The site on this Bradyrhizobium FkbM methyltransferase domain-containing protein posed a problem of mixed chemistry: a long, largely helical surface where aromatic and aliphatic side chains lie among glutamates and lysines. A partner has to cover the greasy parts without stranding the charges. All structures and binding outcomes here were predicted computationally, and none was measured.

The target sequence was: MDETLIYDVGAHKGEDTEFYLRKGFRVVTIEAMPEFCNSIANRFSEHVKSGALSVVNVAVSNSPGNVSFYADDRVSEWGTTNPDWSERNRRFGAGTGRTLTVPAAKLADIFKQHGVPRYCKIDIEGNDLEALASLEGLSELPKFVSIESDKTSWEKLIEEFETFEKLGYRKYRIMDQSLVSMQTCPTIPKEGKFVDWRFKNGSSGLFGDELPGTWVSALEAIELYKSIFRGYAINGDLGLFGGGAKSMFNMVGKIQEKVFRLKGSKRYLNPATQFPPPGWYDTHAARE

The starting design, a 92-residue minibinder with two helices joined by a loop, was: SDEELKKYLKKKIKELKKELKEIMKKMNKLIKEYFKLDKGELDEDNVKKIIKLYAKLQKLNKKFFKIFYEAFDYQVELAKLTFKIWDKKPNQ

The two are predicted to dock like this:
Amino acid sequence: MDETLIYDVGAHKGEDTEFYLRKGFRVVTIEAMPEFCNSIANRFSEHVKSGALSVVNVAVSNSPGNVSFYADDRVSEWGTTNPDWSERNRRFGAGTGRTLTVPAAKLADIFKQHGVPRYCKIDIEGNDLEALASLEGLSELPKFVSIESDKTSWEKLIEEFETFEKLGYRKYRIMDQSLVSMQTCPTIPKEGKFVDWRFKNGSSGLFGDELPGTWVSALEAIELYKSIFRGYAINGDLGLFGGGAKSMFNMVGKIQEKVFRLKGSKRYLNPATQFPPPGWYDTHAARE
Amino acid sequence: SDEELKKYLKKKIKELKKELKEIMKKMNKLIKEYFKLDKGELDEDNVKKIIKLYAKLQKLNKKFFKIFYEAFDYQVELAKLTFKIWDKKPNQ
């Protein structure tokens, strides 16, 4: 395992790649979208030339061959303020753009070519668990790994923790990505160099030993996720509820508001506020 | 046995999800009745009916979330069992 190496898997526009480079790490950036890869390589041409940055244009997949996906040719150029390109691409790709075909590679095979990192950030919309599972059987693994947690299925969320535990990860941090812009780098760094850095919306934030809060067990993390997933039986594990439950609870809220007005009260309790809102959460895992 | 407990937990979770569906059906029925009452001007009788209907709806809403979190408690127990099976510390 290379203590000076970070992988940015699903780098998008390279917001996190820049941060990792400034902290003094060597970075391997993996991105399926050729336009993003070209943009990153041009932006950081000095780091590419020096060997500090390697840009790998592949789709991470356990299946051999090529992977096809939808891309909107214009999204990267018009500077949308949406920090989560993966979410926007899914939305826009469904109605516009073209199908791209890129080579597929297993994350484990990329580790063999470029080294095993200290920290591996995995953010490849819908494929994070597959990429994580591809590391099974490796003799060396990253000290830290992060993934975006599945919010659509409780069973898949549990499978994420099962996969981490099978790989030997034992400590976890659940990070609310809506609060990343409020993070600040510690002046005495525990990861790389100190950087006076302003996290933008959509960036992944601090990592490793600089993460705020306390590392917890898998079961403690699962308990936190239980309290996070509003309407898991309503919105996420929809095989039970078929997608109509959100509309029902919105109507319950409207009825409650009407009754409070009829009673002359401004107090309002929206049933949807009895769950945390559907948010954007990353799971960071650490080895002991 | 751990396999029997795992099967029991899965069955219990499935039963609770089914109960949640039944509560949702009752809640949707009350919502439909509400919109029949809330049409234009409200007289005193309709206001009383709406308030009684909301009390029923609130009771169902509380029951729904109680069962919902109970189902998650069983899911946590199922996860504990899964990690126990994976845990290579039987001799500790």

Each trial made substitutions in the incumbent, the best binder so far.

## Trial 1: L42R, F68N, D73V

Loop residue L42 had touched target L262. On helix 2, F68 had rested against target A233 and F275, and D73 had paired with target K226. Taken as a whole, the variant was predicted to bind less tightly than the incumbent. It could not be placed reliably, but losing both an aromatic ring and a salt bridge was a plausible cause.

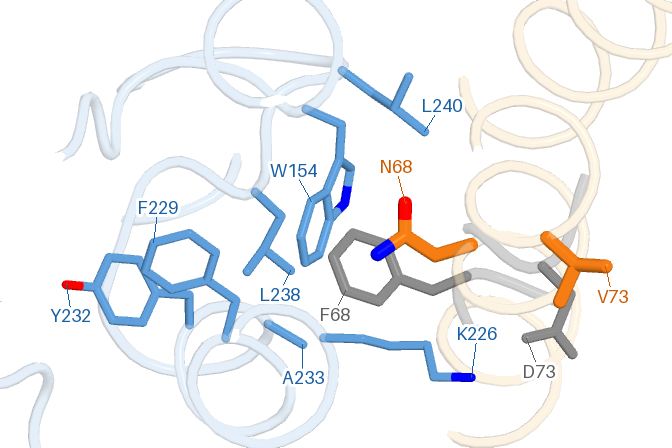
F68N and D73V near target K226, F229 and A233, with old side chains gray, new ones orange and target residues blue. These views use one predicted model apiece and draw its polar contacts as dashes; the text follows the consensus of the predictions, so the two can differ.

## Trial 2: I31K, F65L

I31, on helix 1, had contacted target M251 and I255, while F65, on helix 2, had met target F249 and F275. The bottom line was poorer predicted binding. No dependable pose emerged, though a charge in a nonpolar patch and a missing ring could each have hurt.

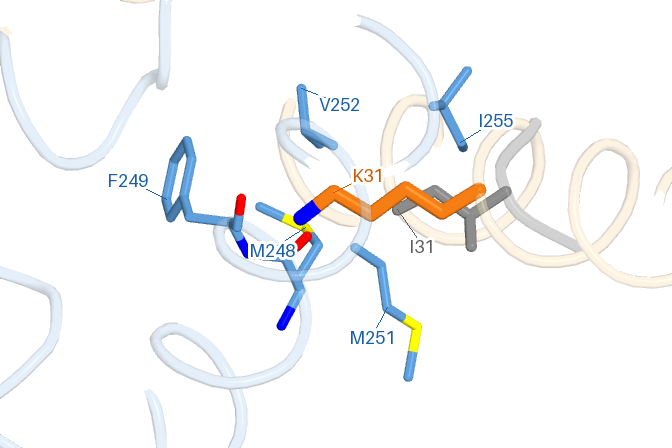
I31K, laid onto the earlier design's pose, near target M248, M251 and I255.

## Trial 3: F35H, D73K, Q75N

F35 on helix 1 had leaned on target M251, D73 had bridged to target K226, and Q75 on helix 2 had lain against target W154. The substitutions yielded a binder expected to grip far less firmly than the incumbent. Its placement was uncertain, so repulsion between the new lysine and target K226 remained only a suspicion.

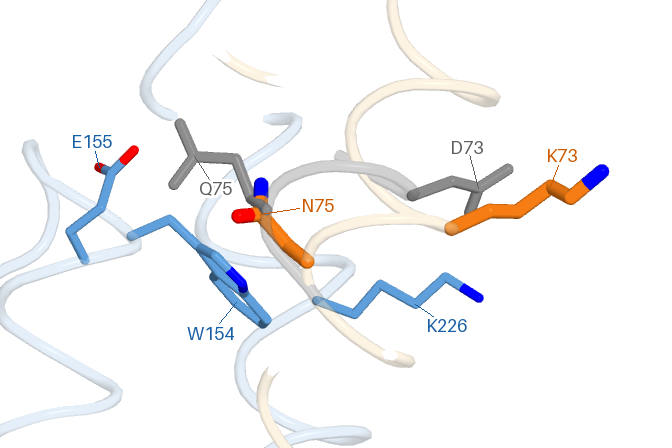
Q75N and D73K with target W154, E155 and K226.

## Trial 4: K18N, L57K

K18 on helix 1 had no steady partner, whereas L57 on helix 2 had nestled against target V252 and I255. For this variant, the computed strength of binding shrank. The model settled on no clear arrangement; the cost of burying lysine against aliphatic side chains seemed the likelier cause.

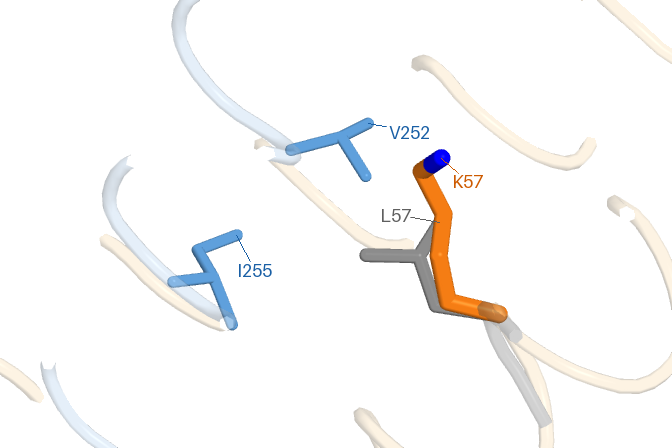
L57K, laid onto the earlier design's pose, beside target V252 and I255.

## Trial 5: L20A, Y54F, F83L

L20 on helix 1 had touched target F241. On helix 2, Y54 had met target Q256 and V259, and F83 had sat among target F161, E162, E165, A218, L219 and I222. The modelled association was about as strong as the incumbent's, and the starting design stayed.

A20 still reached target F241 and F54 added target I255, which binder L57 released. L83 lost target A218. The even result could have concealed opposing effects.

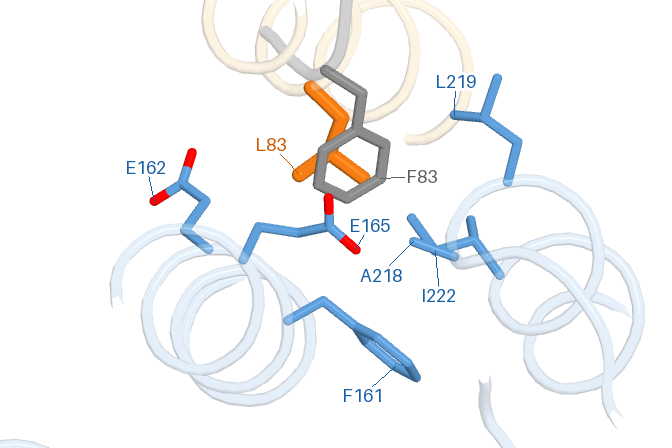
F83L among target F161, E162, L219 and I222.

## Trial 6: Y34R, A79N, F83Y

Y34 on helix 1 had covered target I255, A79 on helix 2 had faced target I158, and F83 had occupied the pocket around target F161 and I222. These substitutions weakened predicted affinity. There was no trustworthy pose to inspect, but each brought a more polar group to a hydrophobic contact, probably at a cost in desolvation.

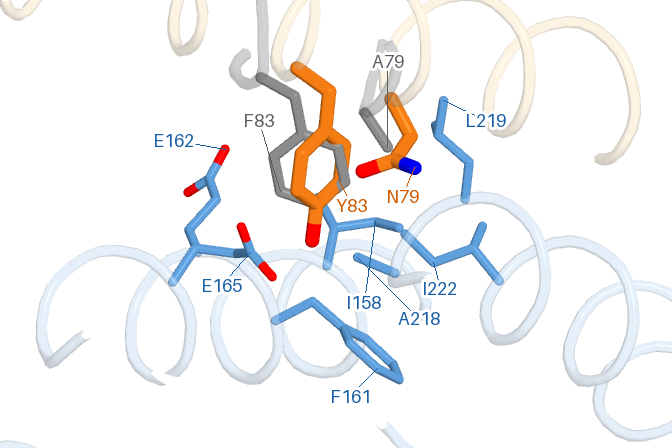
F83Y and A79N near target I158, F161 and I222.

## Trial 7: K17R, I31Y

On helix 1, K17 had formed a salt bridge with target E155 and touched target L240, while I31 had met target M251 and I255. Taken together, the pair was predicted to bind less tightly than the incumbent. The geometry was unresolved. Since arginine preserves the charge, tyrosine's bulk was the more natural suspect.

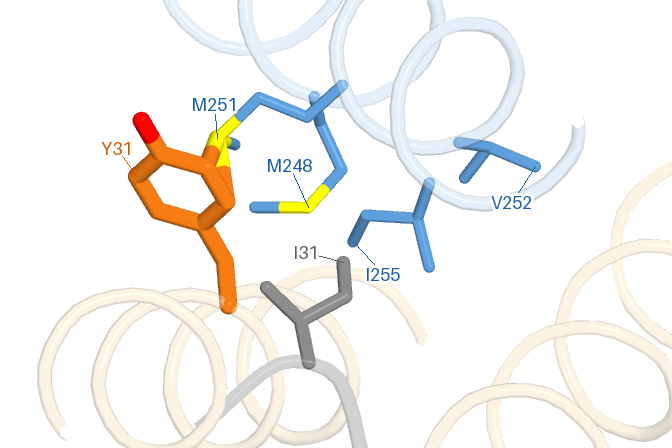
I31Y beside target M248, M251, V252 and I255.

## Trial 8: Y54F, F83L

Y54 had lain against target Q256 and V259, and F83 in the pocket lined by target F161 and I222. The verdict was greatly improved predicted binding, and this variant became the incumbent.

F54 added target I255, while L83 kept target F161, E162 and I222. Elsewhere, binder F65 gained target P271, and binder F68 gained target R230 and I234. Shedding a hydroxyl and some bulk may have let helix 2 seat better, though neither substitution could be credited alone. Trial 5 differed only by L20A, so that truncation had apparently cancelled the gain.

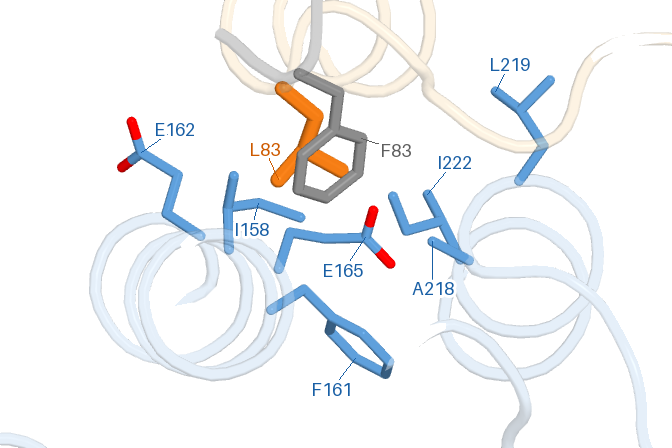
F83L with target I158, F161, E162 and I222.

## Trial 9: F35Y, I51W, L83V

F35 had touched target M251, I51 on helix 2 had met target K263, and L83 had reached target F161, E162 and I222. The resulting binder was expected to grip much less firmly than the incumbent.

Y35 and W51 kept their partners, with Y35 adding target I255, but V83 touched target A218 and L219 instead. Binder V47 also lost target L262. Valine may have been too short for the pocket, although the larger aromatics could have contributed.

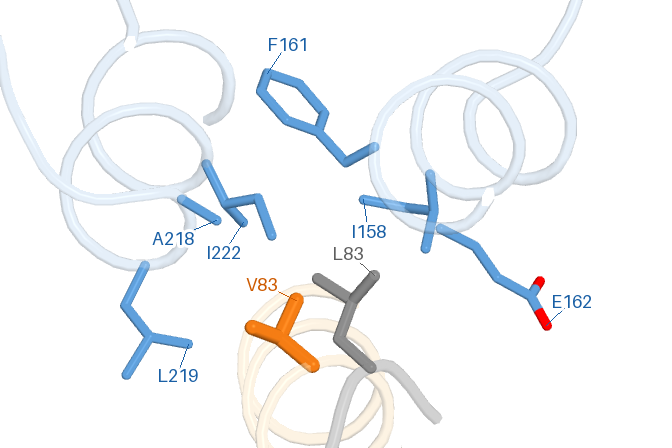
L83V near target F161, A218, L219 and I222.

## Trial 10: K21H, V47N, D87R

Neither K21 on helix 1 nor D87 on helix 2 had a steady partner; V47, early in helix 2, had touched target L262. The computed strength of binding grew substantially, and all three substitutions were carried forward.

R87 formed a salt bridge with target E165, N47 stayed against target L262, and H21 remained unengaged. Binder F64, F65 and F68 all gained target L240, while binder M24 and L42 shed contacts. Exchanging an acid for a long cation near a glutamate was the most persuasive explanation, but it was never tested alone.

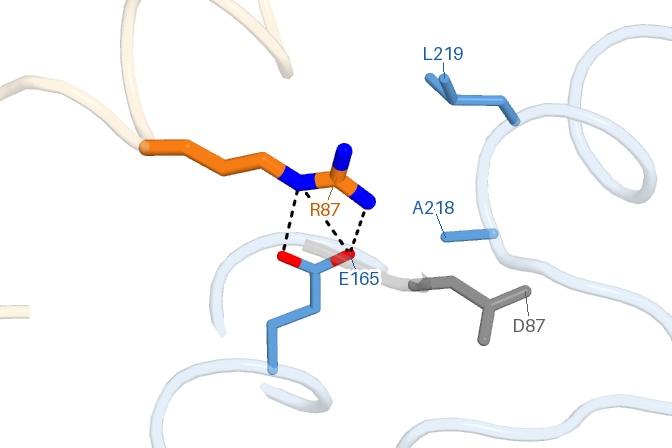
D87R near target E165, A218 and L219, with the old binder laid onto the new pose.

## Trial 11: F35M, F64Y

F35 had rested on target M251, and F64 on helix 2 against target L240 and F249. The modelled association was far weaker than the incumbent's.

M35 only grazed target M251, binder I31 lost target I255, and Y64 kept the same neighbours. A hydroxyl in nonpolar surroundings may have been costly, though the contacts did not establish that.

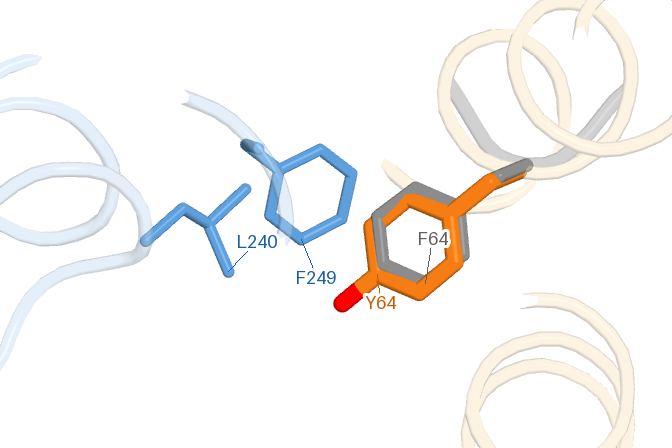
F64Y beside target L240 and F249.

## Trial 12: G40Q, N61Q

Loop residue G40 had made no lasting contact, and N61 on helix 2 had just brushed target F249 and V252. The pair left predicted affinity about where it was and was not kept. Q61 settled against target F249, presumably through its longer reach, without evident net benefit.

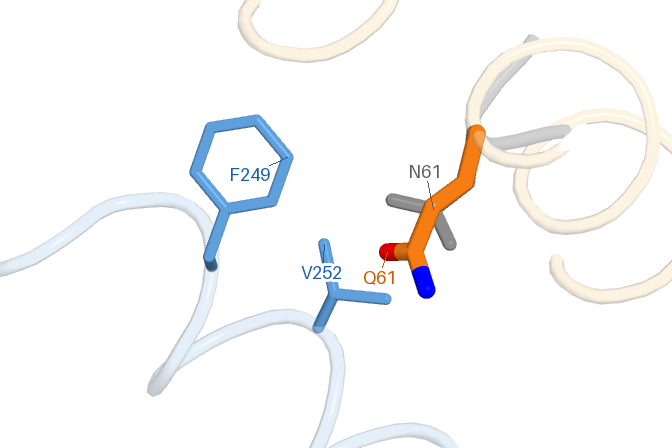
N61Q with target F249 and V252.

## Trial 13: F35K, K49R

F35 had contacted target M251, while K49 on helix 2 had no regular partner. By prediction, this variant might well bind as tightly as the incumbent, which stayed.

K35 scarcely reached target M251, and binder I31 again lost target I255. Those losses seemed tolerable here, pointing toward F64Y as the trouble in trial 11.

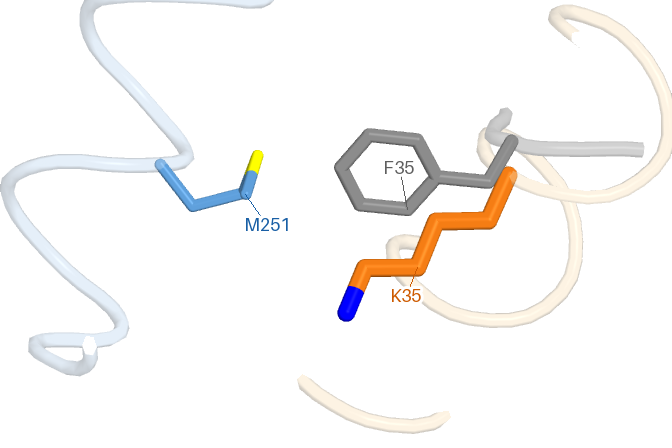
F35K beside target M251.

## Trial 14: N28H, Q75I, L83I

N28 on helix 1 had skimmed target M248, Q75 had hydrogen-bonded to target W154, and L83 had contacted target F161, E162, E165 and I222. The upshot was much poorer predicted binding.

H28 engaged target M248, but I75 lost the hydrogen bond, and I83 traded target E165 and I222 for L219. Helix 1 gained contacts with target L240 and F241, while binder F64 and F65 lost target L240. The missing hydrogen bond, or beta-branching at position 83 as with valine, may have unseated helix 2.

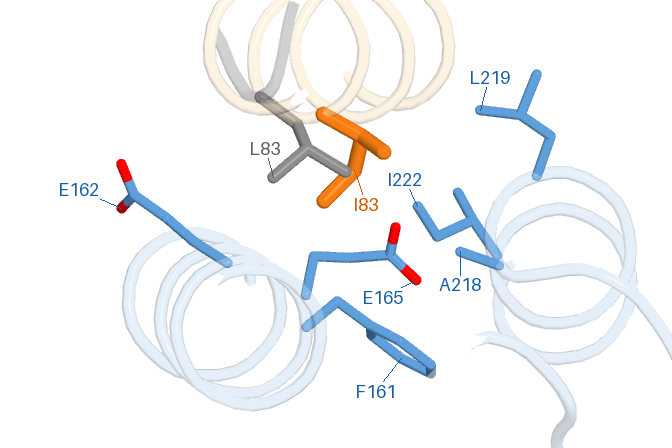
L83I among target F161, E162, L219 and I222.

## Trial 15: E44D, K84I

On helix 2, E44 had no consistent contact and K84 had lain along target L219. This binder was expected to grip about as firmly as the incumbent and was not adopted. I84 still touched target L219, suggesting that lysine's methylenes had already served that purpose.

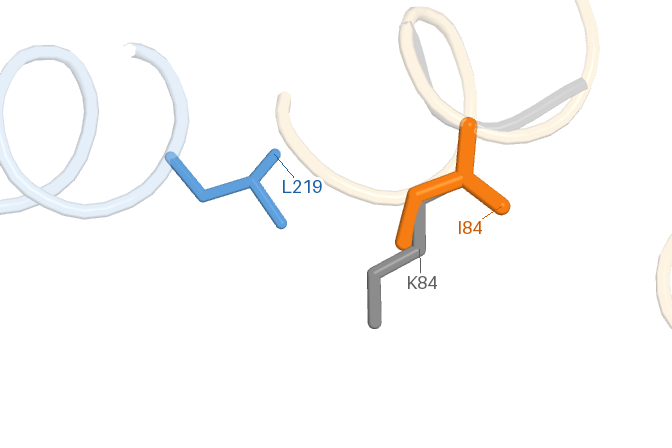
K84I beside target L219.

## What this target wants from a binder

The best design came from trial 10. It carried K21H, V47N, Y54F, F83L and D87R, had a confidently modelled interface, and was predicted to bind far better than the start.

Its sequence was: SDEELKKYLKKKIKELKKELHEIMKKMNKLIKEYFKLDKGELDEDNNKKIIKLFAKLQKLNKKFFKIFYEAFDYQVELAKLTLKIWRKKPNQ

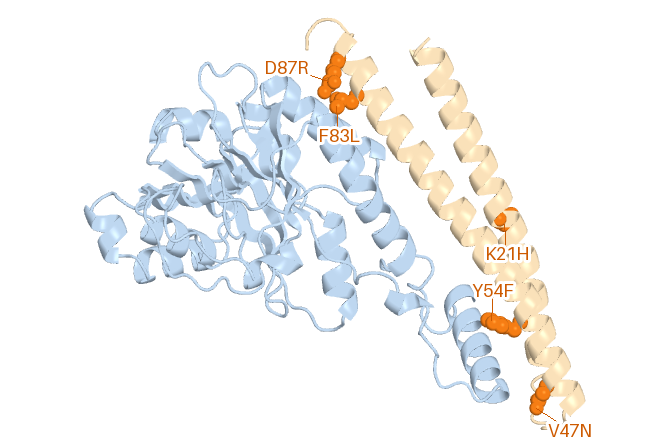
The final complex, with the target pale blue, the binder pale orange and side chains that differ from the start as orange spheres.

The predictions favored a long hydrophobic face with polar partners alongside, although most evidence came from grouped substitutions. On the binder, that meant aliphatic I31 and L57 and aromatic F54 against the target helix spanning M248 to V259, phenylalanines at 64, 65 and 68 around target L240, and leucine over alanine at 20. Binder position 83 fared best as leucine, reaching target F161 and I222. The favored polar pairs were binder D73 with target K226, binder Q75 with target W154, and binder R87 with target E165.

Binder positions 35, 61 and 84 appeared to tolerate some change. The predictions argued against charges or added polar groups within the hydrophobic face, extra bulk at binder 31, beta-branched residues at binder 83, and giving up the acid opposite target K226.